Target, the galectin domain of human Galectin-12: CSHALPQGLSPGQVIIVRGLVLQEPKHFTVSLRDQAAHAPVTLRASFADRTLAWISRWGQKKLISAPFLFYPQRFFEVLLLFQEGGLKLALNGQGLGATSMNQQALEQLRELRISGSVQLYCVHS

Starting nanobody: QLQLVETGGGLVKPGGSLRLSCVVSGFTISEAVMAWVRQAPGKELEWVSDIYQRGGKTYYADSVKGRFTISTDNAKNTLYLQMSSLKPEDTAVYYCARLGTTYRDLRIYWGQGTQVTVSS

Co-folded model of the target and the binder:
């Protein structure tokens, strides 16, 4: 699933992703992509080891110290709050981790893409 | 109304054991994702264990793996945490929680907590 961000993102804006985890999930990602199709930030959930992580455009992984609130055939909500200097994550209303990104990079984002072992309801900000 | 009531906390010496109980009402425990979460003095919440019976899964934090066991008694609508080989760092308030996992309810519902103190 992909969702256009025609004017990029500004501090104070939110993106809300609601979905249903499939029966035998492997992983899923929520990627924010710029016009050049680079993904400067990706949120990855991995079911085998129950980890949630930020992935940089170069593939560097930073684990999020957070409860893994994703279960087969159950709903979830991921909220991304965009702030000056980065973005924050909430999962099912629980504020979790943050990652840095400069404001110019945020304004250049053009697409939200979600893939993997989930069935989606995409929500615009 | 949903209620979660923890019991079984207390003072225990290092190496000892305790069994925490959480009696729930207002929902059927076998259909829920249930968890134990603890908060040590001056620290953030730590997710200790969870159980999702319909998915056949249980999970433990590395800090308690091999020492704690989560279980249920569906007939009594009760969640348990069996704690063994207790250490001073296990001292905390332990909360029972029901995780919201439906489209219309993703909230976490918390009990009031029970104090566990591990001290010589």
């Amino acid at each position: 699933c992909s969702h256009a961000l025609p004017q990029g993102l500004s501090p104070g804006q939110v993106i809300i992703v609601r979905g249903l985890v499939l029966q035998e999930p492997k992983h899923f990602t929520v990627s924010l992509r710029d016009q050049a199709a680079h993904a400067p930030v990706t949120l990855r959930a991995s079911f085998a080891d129950r980890t949630l992580a930020w992935i940089s455009r170069w593939g560097q992984k930073k684990l999020i110290s957070a409860p893994f609130l994703f279960y087969p055939q159950r709903f979830f909500e991921v909220l991304l709050l965009f702030q000056e200097g980065g973005l924050k994550l909430a999962l099912n209303g629980q504020g979790l981790g943050a990652t840095s990104m400069n404001q110019q990079a945020l304004e250049q984002l053009r697409e939200l893409r979600i893939s993997g072992s989930v069935q989606l309801y995409c929500v615009h900000s | 109304q949903l209620q979660l009531v923890e019991t079984g906390g207390g003072l225990v010496k290092p190496g000892g054991s305790l069994r925490l109980s959480c009696v729930v009402s207002g929902f059927t425990i076998s259909e829920a994702v249930m968890a134990w979460v603890r908060q040590a003095p001056g620290k953030e919440l730590e997710w200790v264990s969870d159980i999702y019976q319909r998915g056949g899964k249980t999970y433990y934090a590395d800090s308690v793996k091999g020492r704690f066991t989560i279980s249920t008694d569906n007939a009594k609508n009760t969640l348990y945490l069996q704690m063994s080989s207790l250490k001073p760092e296990d001292t905390a308030v332990y909360y029972c929680a029901r995780l919201g996992t439906t489209y219309r309810d993703l909230r976490i519902y918390w009990g009031q907590g029970t104090q566990v103190t591990v001290s010589s």

The site comprised target strand residues R18, R50, R74 to E77, Q94 and Y121, with loop residues including P67, L69, Y71, P72 and N92. The binder's CDR3 lay along the R74 to E77 strand, while all three CDRs met at target Y71. Numbering is sequential along each chain and follows no antibody scheme. All structures and outcomes were computed rather than measured. Each variant was compared with the baseline, the best design up to that point.

The first variant combined V33→I in CDR1 with Y103→F in CDR3, and pushed predicted binding sharply downward. Binder V33 had rested on target Y71, and binder Y103 on target F75 and Y121. The variant could not be placed reliably, and neither edit could be singled out.

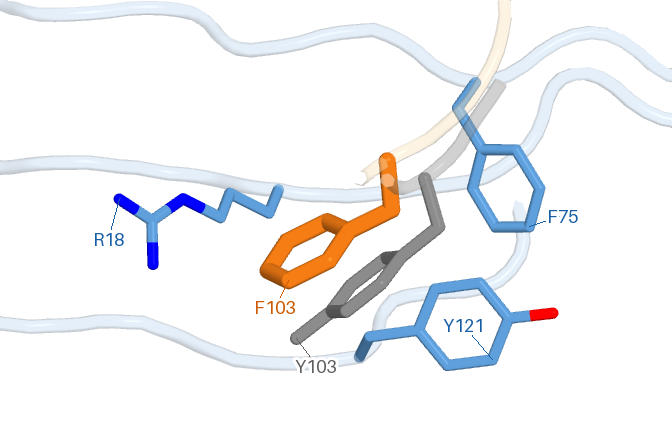
Y103→F beside target R18, F75 and Y121, with the old side chain gray, the new one orange and target residues blue. Each close-up shows one of several predicted models, with close polar atoms joined by dashes; the text goes by what most predictions agree on, which may be fewer bonds.

With L106→A introduced in CDR3, predicted affinity fell steeply. The leucine had spanned target F75, F76, E77 and N92, and no dependable binding mode emerged without it. Alanine was probably too short to cover this patch.

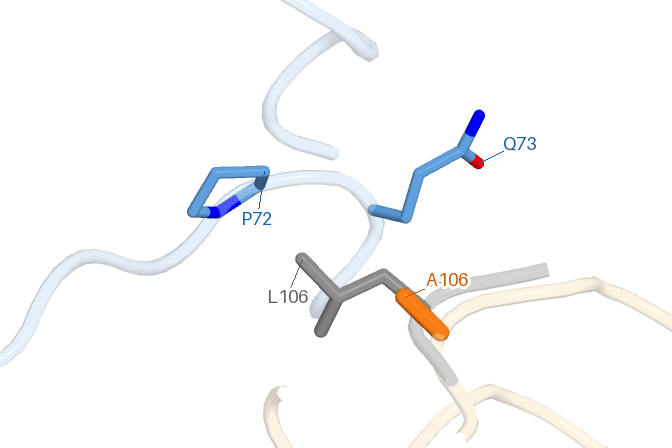
L106→A, with the old binder laid onto the new pose, near target P72 and Q73.

The L106→Y substitution also greatly reduced modelled affinity. The binder's placement was again uncertain. With both a smaller and a larger residue disfavored, the patch around target F76 appeared to suit a medium aliphatic side chain.

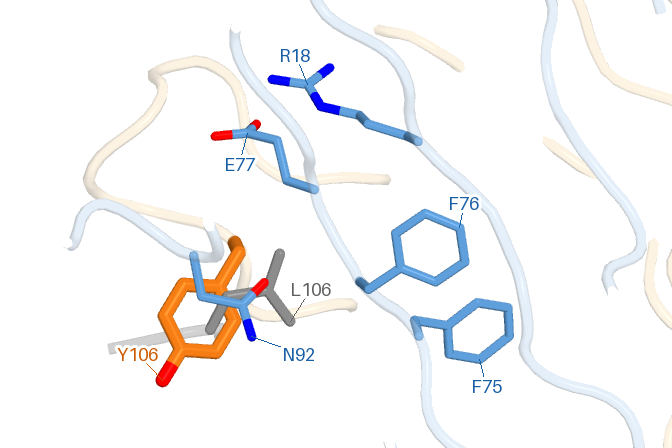
L106→Y with target R18, F75, F76, E77 and N92.

For Y103→W, the prediction was a severe impairment. The tyrosine had lain against target F75 and Y121, its backbone hydrogen-bonded to target R18. The larger indole may not have fitted there, although the structure was too uncertain to show this.

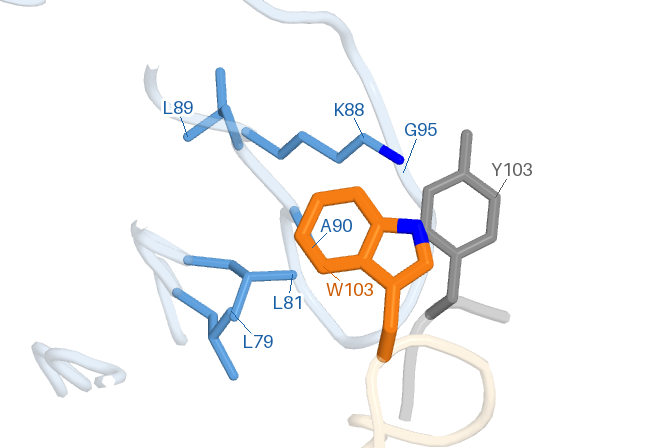
Y103→W, with the old binder laid onto the new pose, near target L79, L81, K88 and L89.

Against the baseline, Y52→Q in CDR2 was predicted to leave binding about unchanged. Glutamine kept the hydrogen bond to the backbone of target P72, but gave up the ring's packing on target Y71, P72 and R74 and its hydrogen bond to R74. Binder V33 gained contact with target R74, while contacts with target R18 and Q94 lapsed. The contacts did not explain why these losses cost so little, and the edit was not kept.

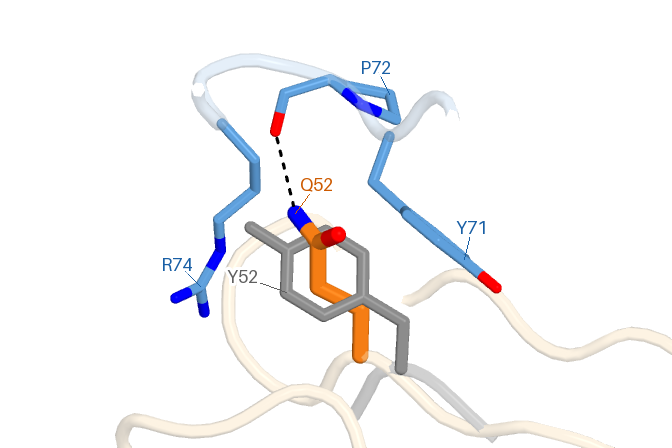
Y52→Q with target Y71, P72 and R74.

A binder carrying Y103→F alone was expected to lose affinity. Phenylalanine preserved the backbone hydrogen bond to target R18 and the packing on target F75 and Y121, and also leaned on R18. Only the hydroxyl had been removed, and no lost contact accounted for the decline.

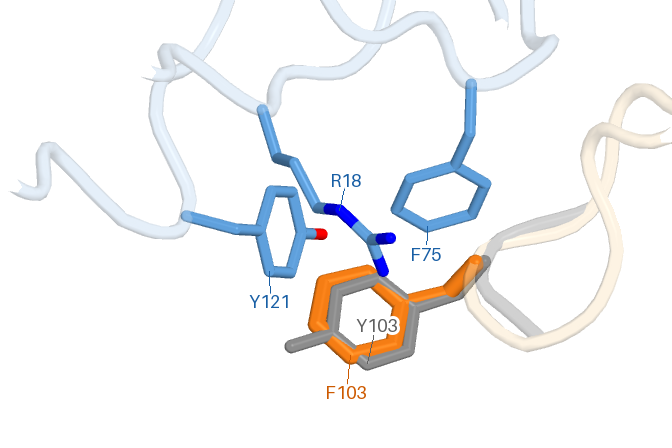
Y103→F with target R18, F75 and Y121.

Pairing L99→I with Y103→F pushed predicted binding upward. In CDR3, leucine had met only target Y71, whereas isoleucine reached target L69 too, and binder T101 also settled against Y71. Binder F103 held target R18 and F75 but not Y121. Since Y103→F alone had been unfavorable, the gain pointed to isoleucine, whose branch near the backbone may fit this hydrophobic loop better. Both edits entered the baseline.

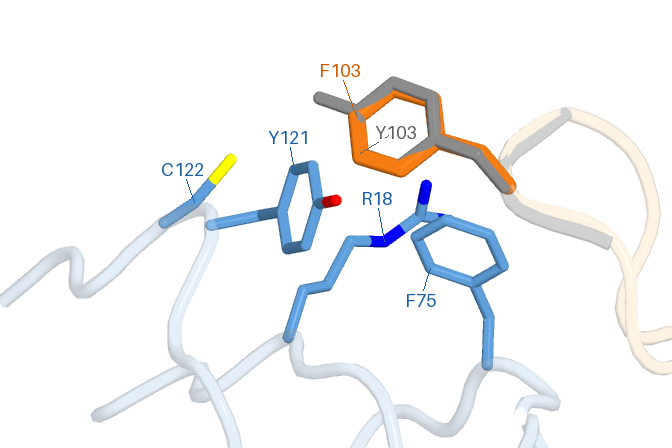
Y103→F, one edit of the pair, with target R18, F75, Y121 and C122.

With I108→S introduced in CDR3, computed affinity fell markedly. The isoleucine had only grazed target L69 and Q94, yet the serine variant had no trustworthy pose. Such light contacts did not explain the loss; the hydrophobic side chain may have supported the shape of CDR3.

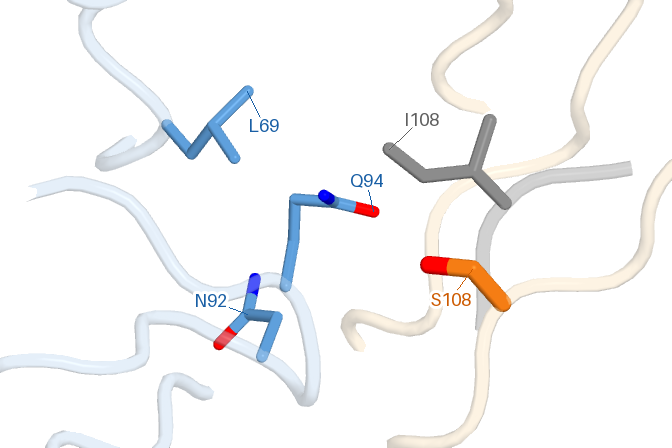
I108→S with target L69, N92 and Q94.

The double substitution I99→W and I108→S greatly reduced predicted affinity. Binder I99 had fitted against target L69 and Y71, and no reliable complex was obtained after the edits. Because I108→S was already damaging alone, the effect of tryptophan remained unresolved.

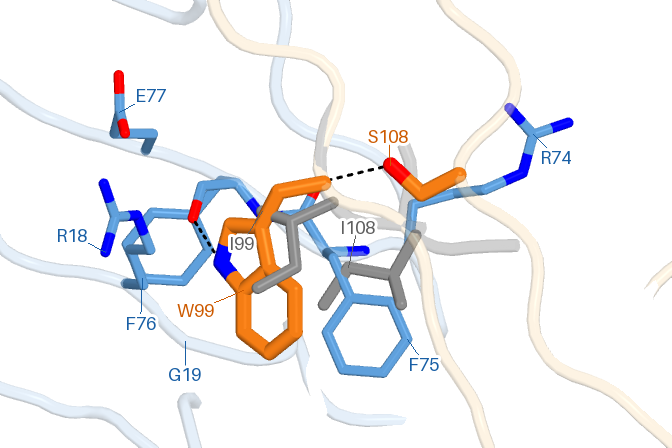
I99→W and I108→S, with the old binder laid onto the new pose, near target R18, G19 and R74 to E77.

Y59→E in CDR2 was modelled as an impairment. Like tyrosine, glutamate lay against target R50, but it formed no salt bridge despite the opposite charge. Packing was also lost between binder W47, D50 and I99 and target P67, Y71 and L69, respectively, suggesting that the ring helped seat this side of the interface.

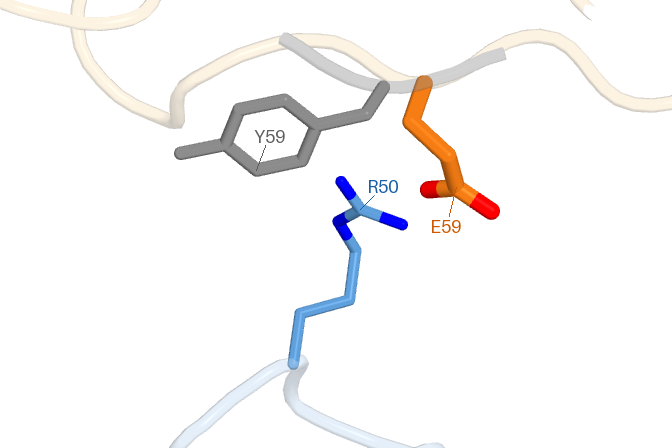
Y59→E with target R50.

Against the baseline, R54→D in CDR2 was predicted to give a slightly better binder. Arginine had made no stable contact, while aspartate brushed target R74. The backbone of binder E31 gained a hydrogen bond to R74, and binder Y52 gained packing on target P72. Replacing a positive charge with a negative one near a target arginine plausibly helped, and the edit was carried forward.

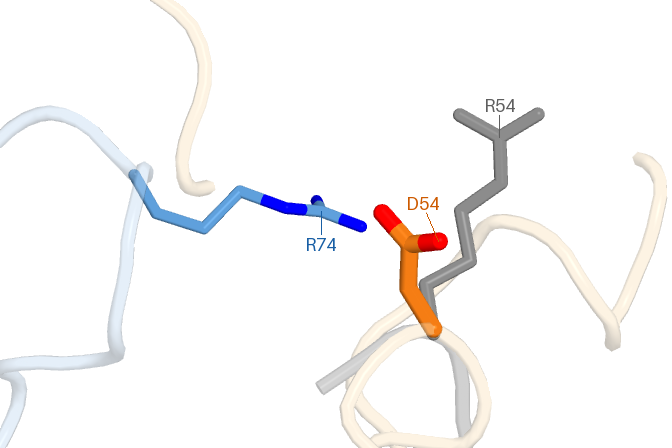
R54→D with target R74.

A binder carrying I99→L and T101→V was expected to bind far more weakly. Leucine still touched target L69 and Y71. Valine kept the backbone pairing with target F75 and the packing on target R74, but lost contact with Y71 and had no hydroxyl to bond with R74. Backbone hydrogen bonds from binder E31 and F103 to target R74 and R18 also disappeared. The cost could not be divided between the edits.

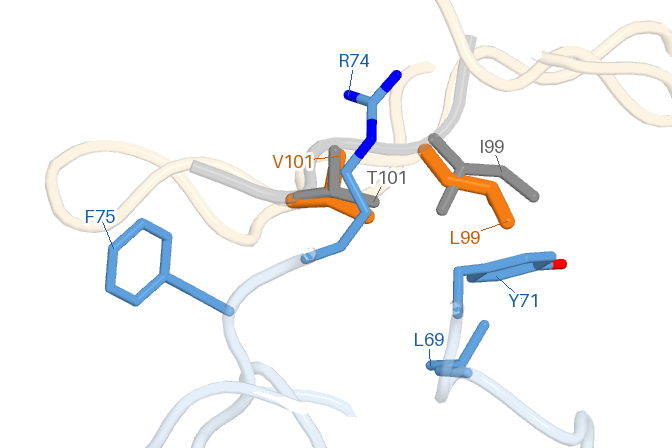
T101→V and I99→L with target L69, Y71, R74 and F75.

On its own, V33→I moved predicted binding essentially nowhere. Isoleucine retained target Y71 and extended to target R74, and binder I108 picked up target Q94. There seemed to be room for the extra methyl group but no clear benefit, so valine stayed.

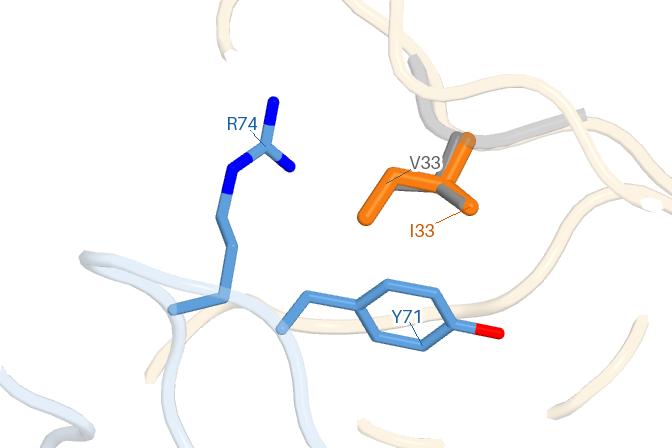
V33→I with target Y71 and R74.

With D50→E introduced in CDR2, modelled affinity held about steady. Glutamate reproduced the salt bridge to target R50 and both the hydrogen bond and packing with target Y71. Either chain length appeared able to position the carboxylate, and the baseline kept aspartate.

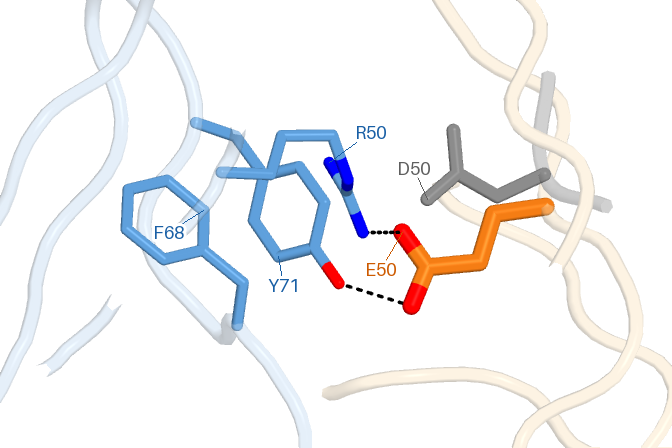
D50→E with target R50, F68 and Y71.

The F103→L substitution slightly enhanced predicted affinity. Phenylalanine had packed only on target F75, whereas leucine nestled among target R18, F75 and Y121. The backbone hydrogen bond to R18 was lost, as was the contact of binder L106 with F75. The smaller, nonplanar side chain may have fitted well enough to outweigh both losses, and it joined the baseline.

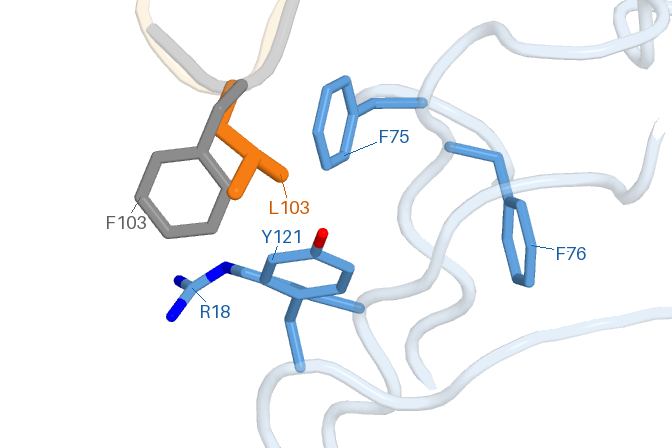
F103→L with target R18, F75, F76 and Y121.

For L103→Y together with L106→A, the prediction was a large impairment. Tyrosine scarcely reached target F75. Alanine kept target F76 and N92, adding a backbone hydrogen bond to N92, but lost target E77. Binder T101 released target R74 while binder T102 and R104 made new contacts, suggesting that CDR3 had shifted. The result agreed with L106→A alone, although the tyrosine may have contributed.

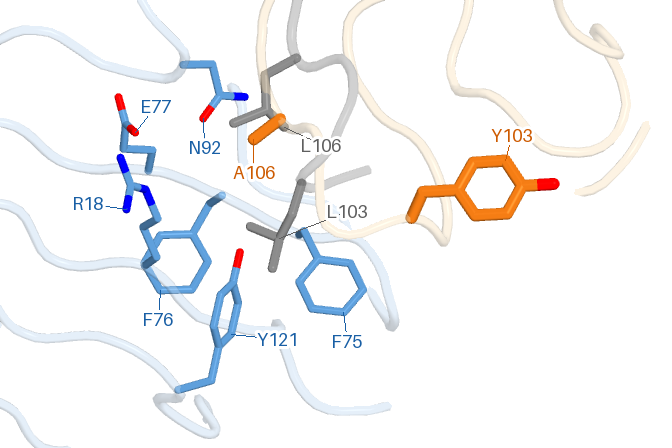
L106→A and L103→Y with target R18, F75, F76, E77, N92 and Y121.

Against the baseline, I99→L alone was predicted to give a far poorer binder. Leucine retained target Y71, but both it and binder I108 lost target L69, and new contacts with target F75 and Q94 did not compensate. This isolated the preference for isoleucine. Side-chain shape was the likely cause, though perhaps not through L69 alone, since leucine had reached that residue in the unfavorable variant with T101→V.

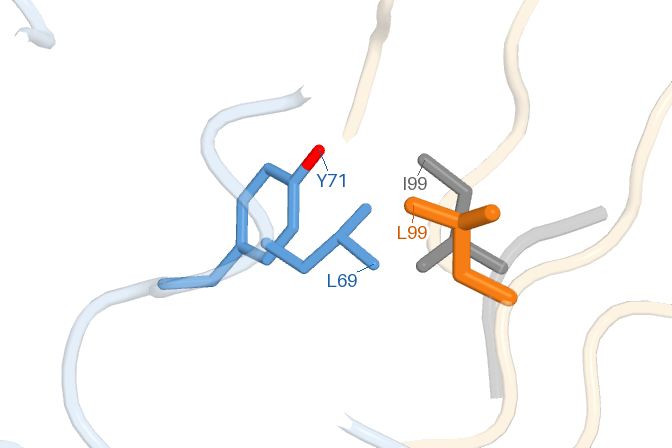
I99→L with target L69 and Y71.

A binder carrying Y59→G was expected to lose affinity. Removing the side chain ended the contact with target R50, although binder L106 regained target F75. Together with Y59→E, this suggested that the arginine was better served by a broad aromatic face.

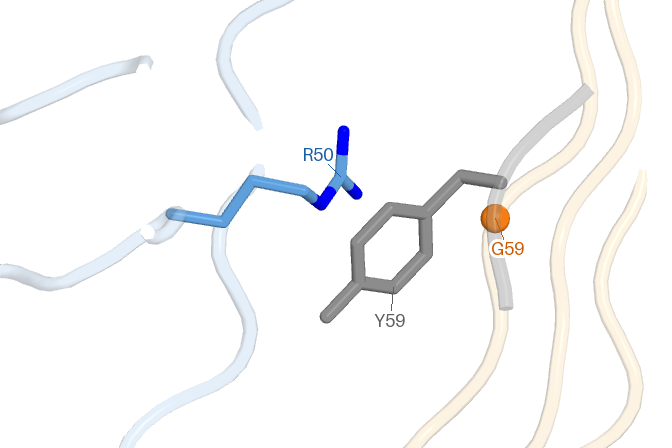
Y59→G with target R50.

The best design overall carried R54→D, L99→I and Y103→L, and was predicted to bind far better than the start, with a confidently modelled interface.

Final nanobody: QLQLVETGGGLVKPGGSLRLSCVVSGFTISEAVMAWVRQAPGKELEWVSDIYQDGGKTYYADSVKGRFTISTDNAKNTLYLQMSSLKPEDTAVYYCARIGTTLRDLRIYWGQGTQVTVSS

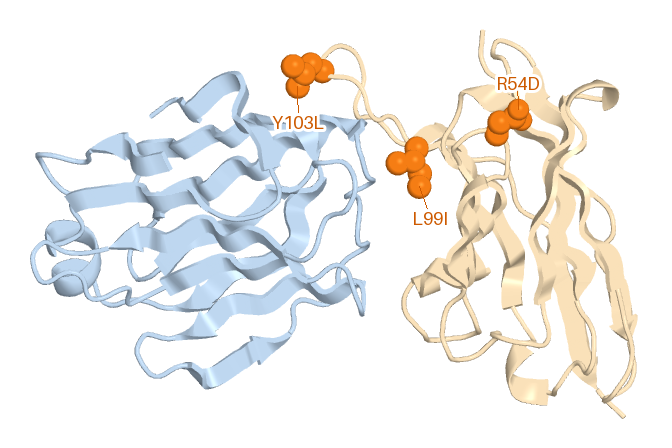
The final complex, with the target pale blue, the binder pale orange and the side chains that differ from the start as orange spheres.

Overall, the predictions favored a CDR3 with aliphatic side chains of particular shapes: isoleucine at binder position 99 against target L69 and Y71, leucine at 106 against target F76, E77 and N92, and isoleucine at 108 beside target L69. At 103, leucine held a slight edge over phenylalanine against target R18, F75 and Y121. Binder T101 hydrogen-bonded to target R74 and the backbone of target F75, although its contribution was never isolated.

In CDR2, the predictions favored an aromatic residue at 59 against target R50 and, modestly, aspartate over arginine at 54 near target R74. Either acidic residue at binder position 50 served target R50 and Y71, and V33→I and Y52→Q were tolerated. The changes they argued against were leucine at 99, tryptophan at 103, alanine or tyrosine at 106, serine at 108, and glutamate or glycine at 59.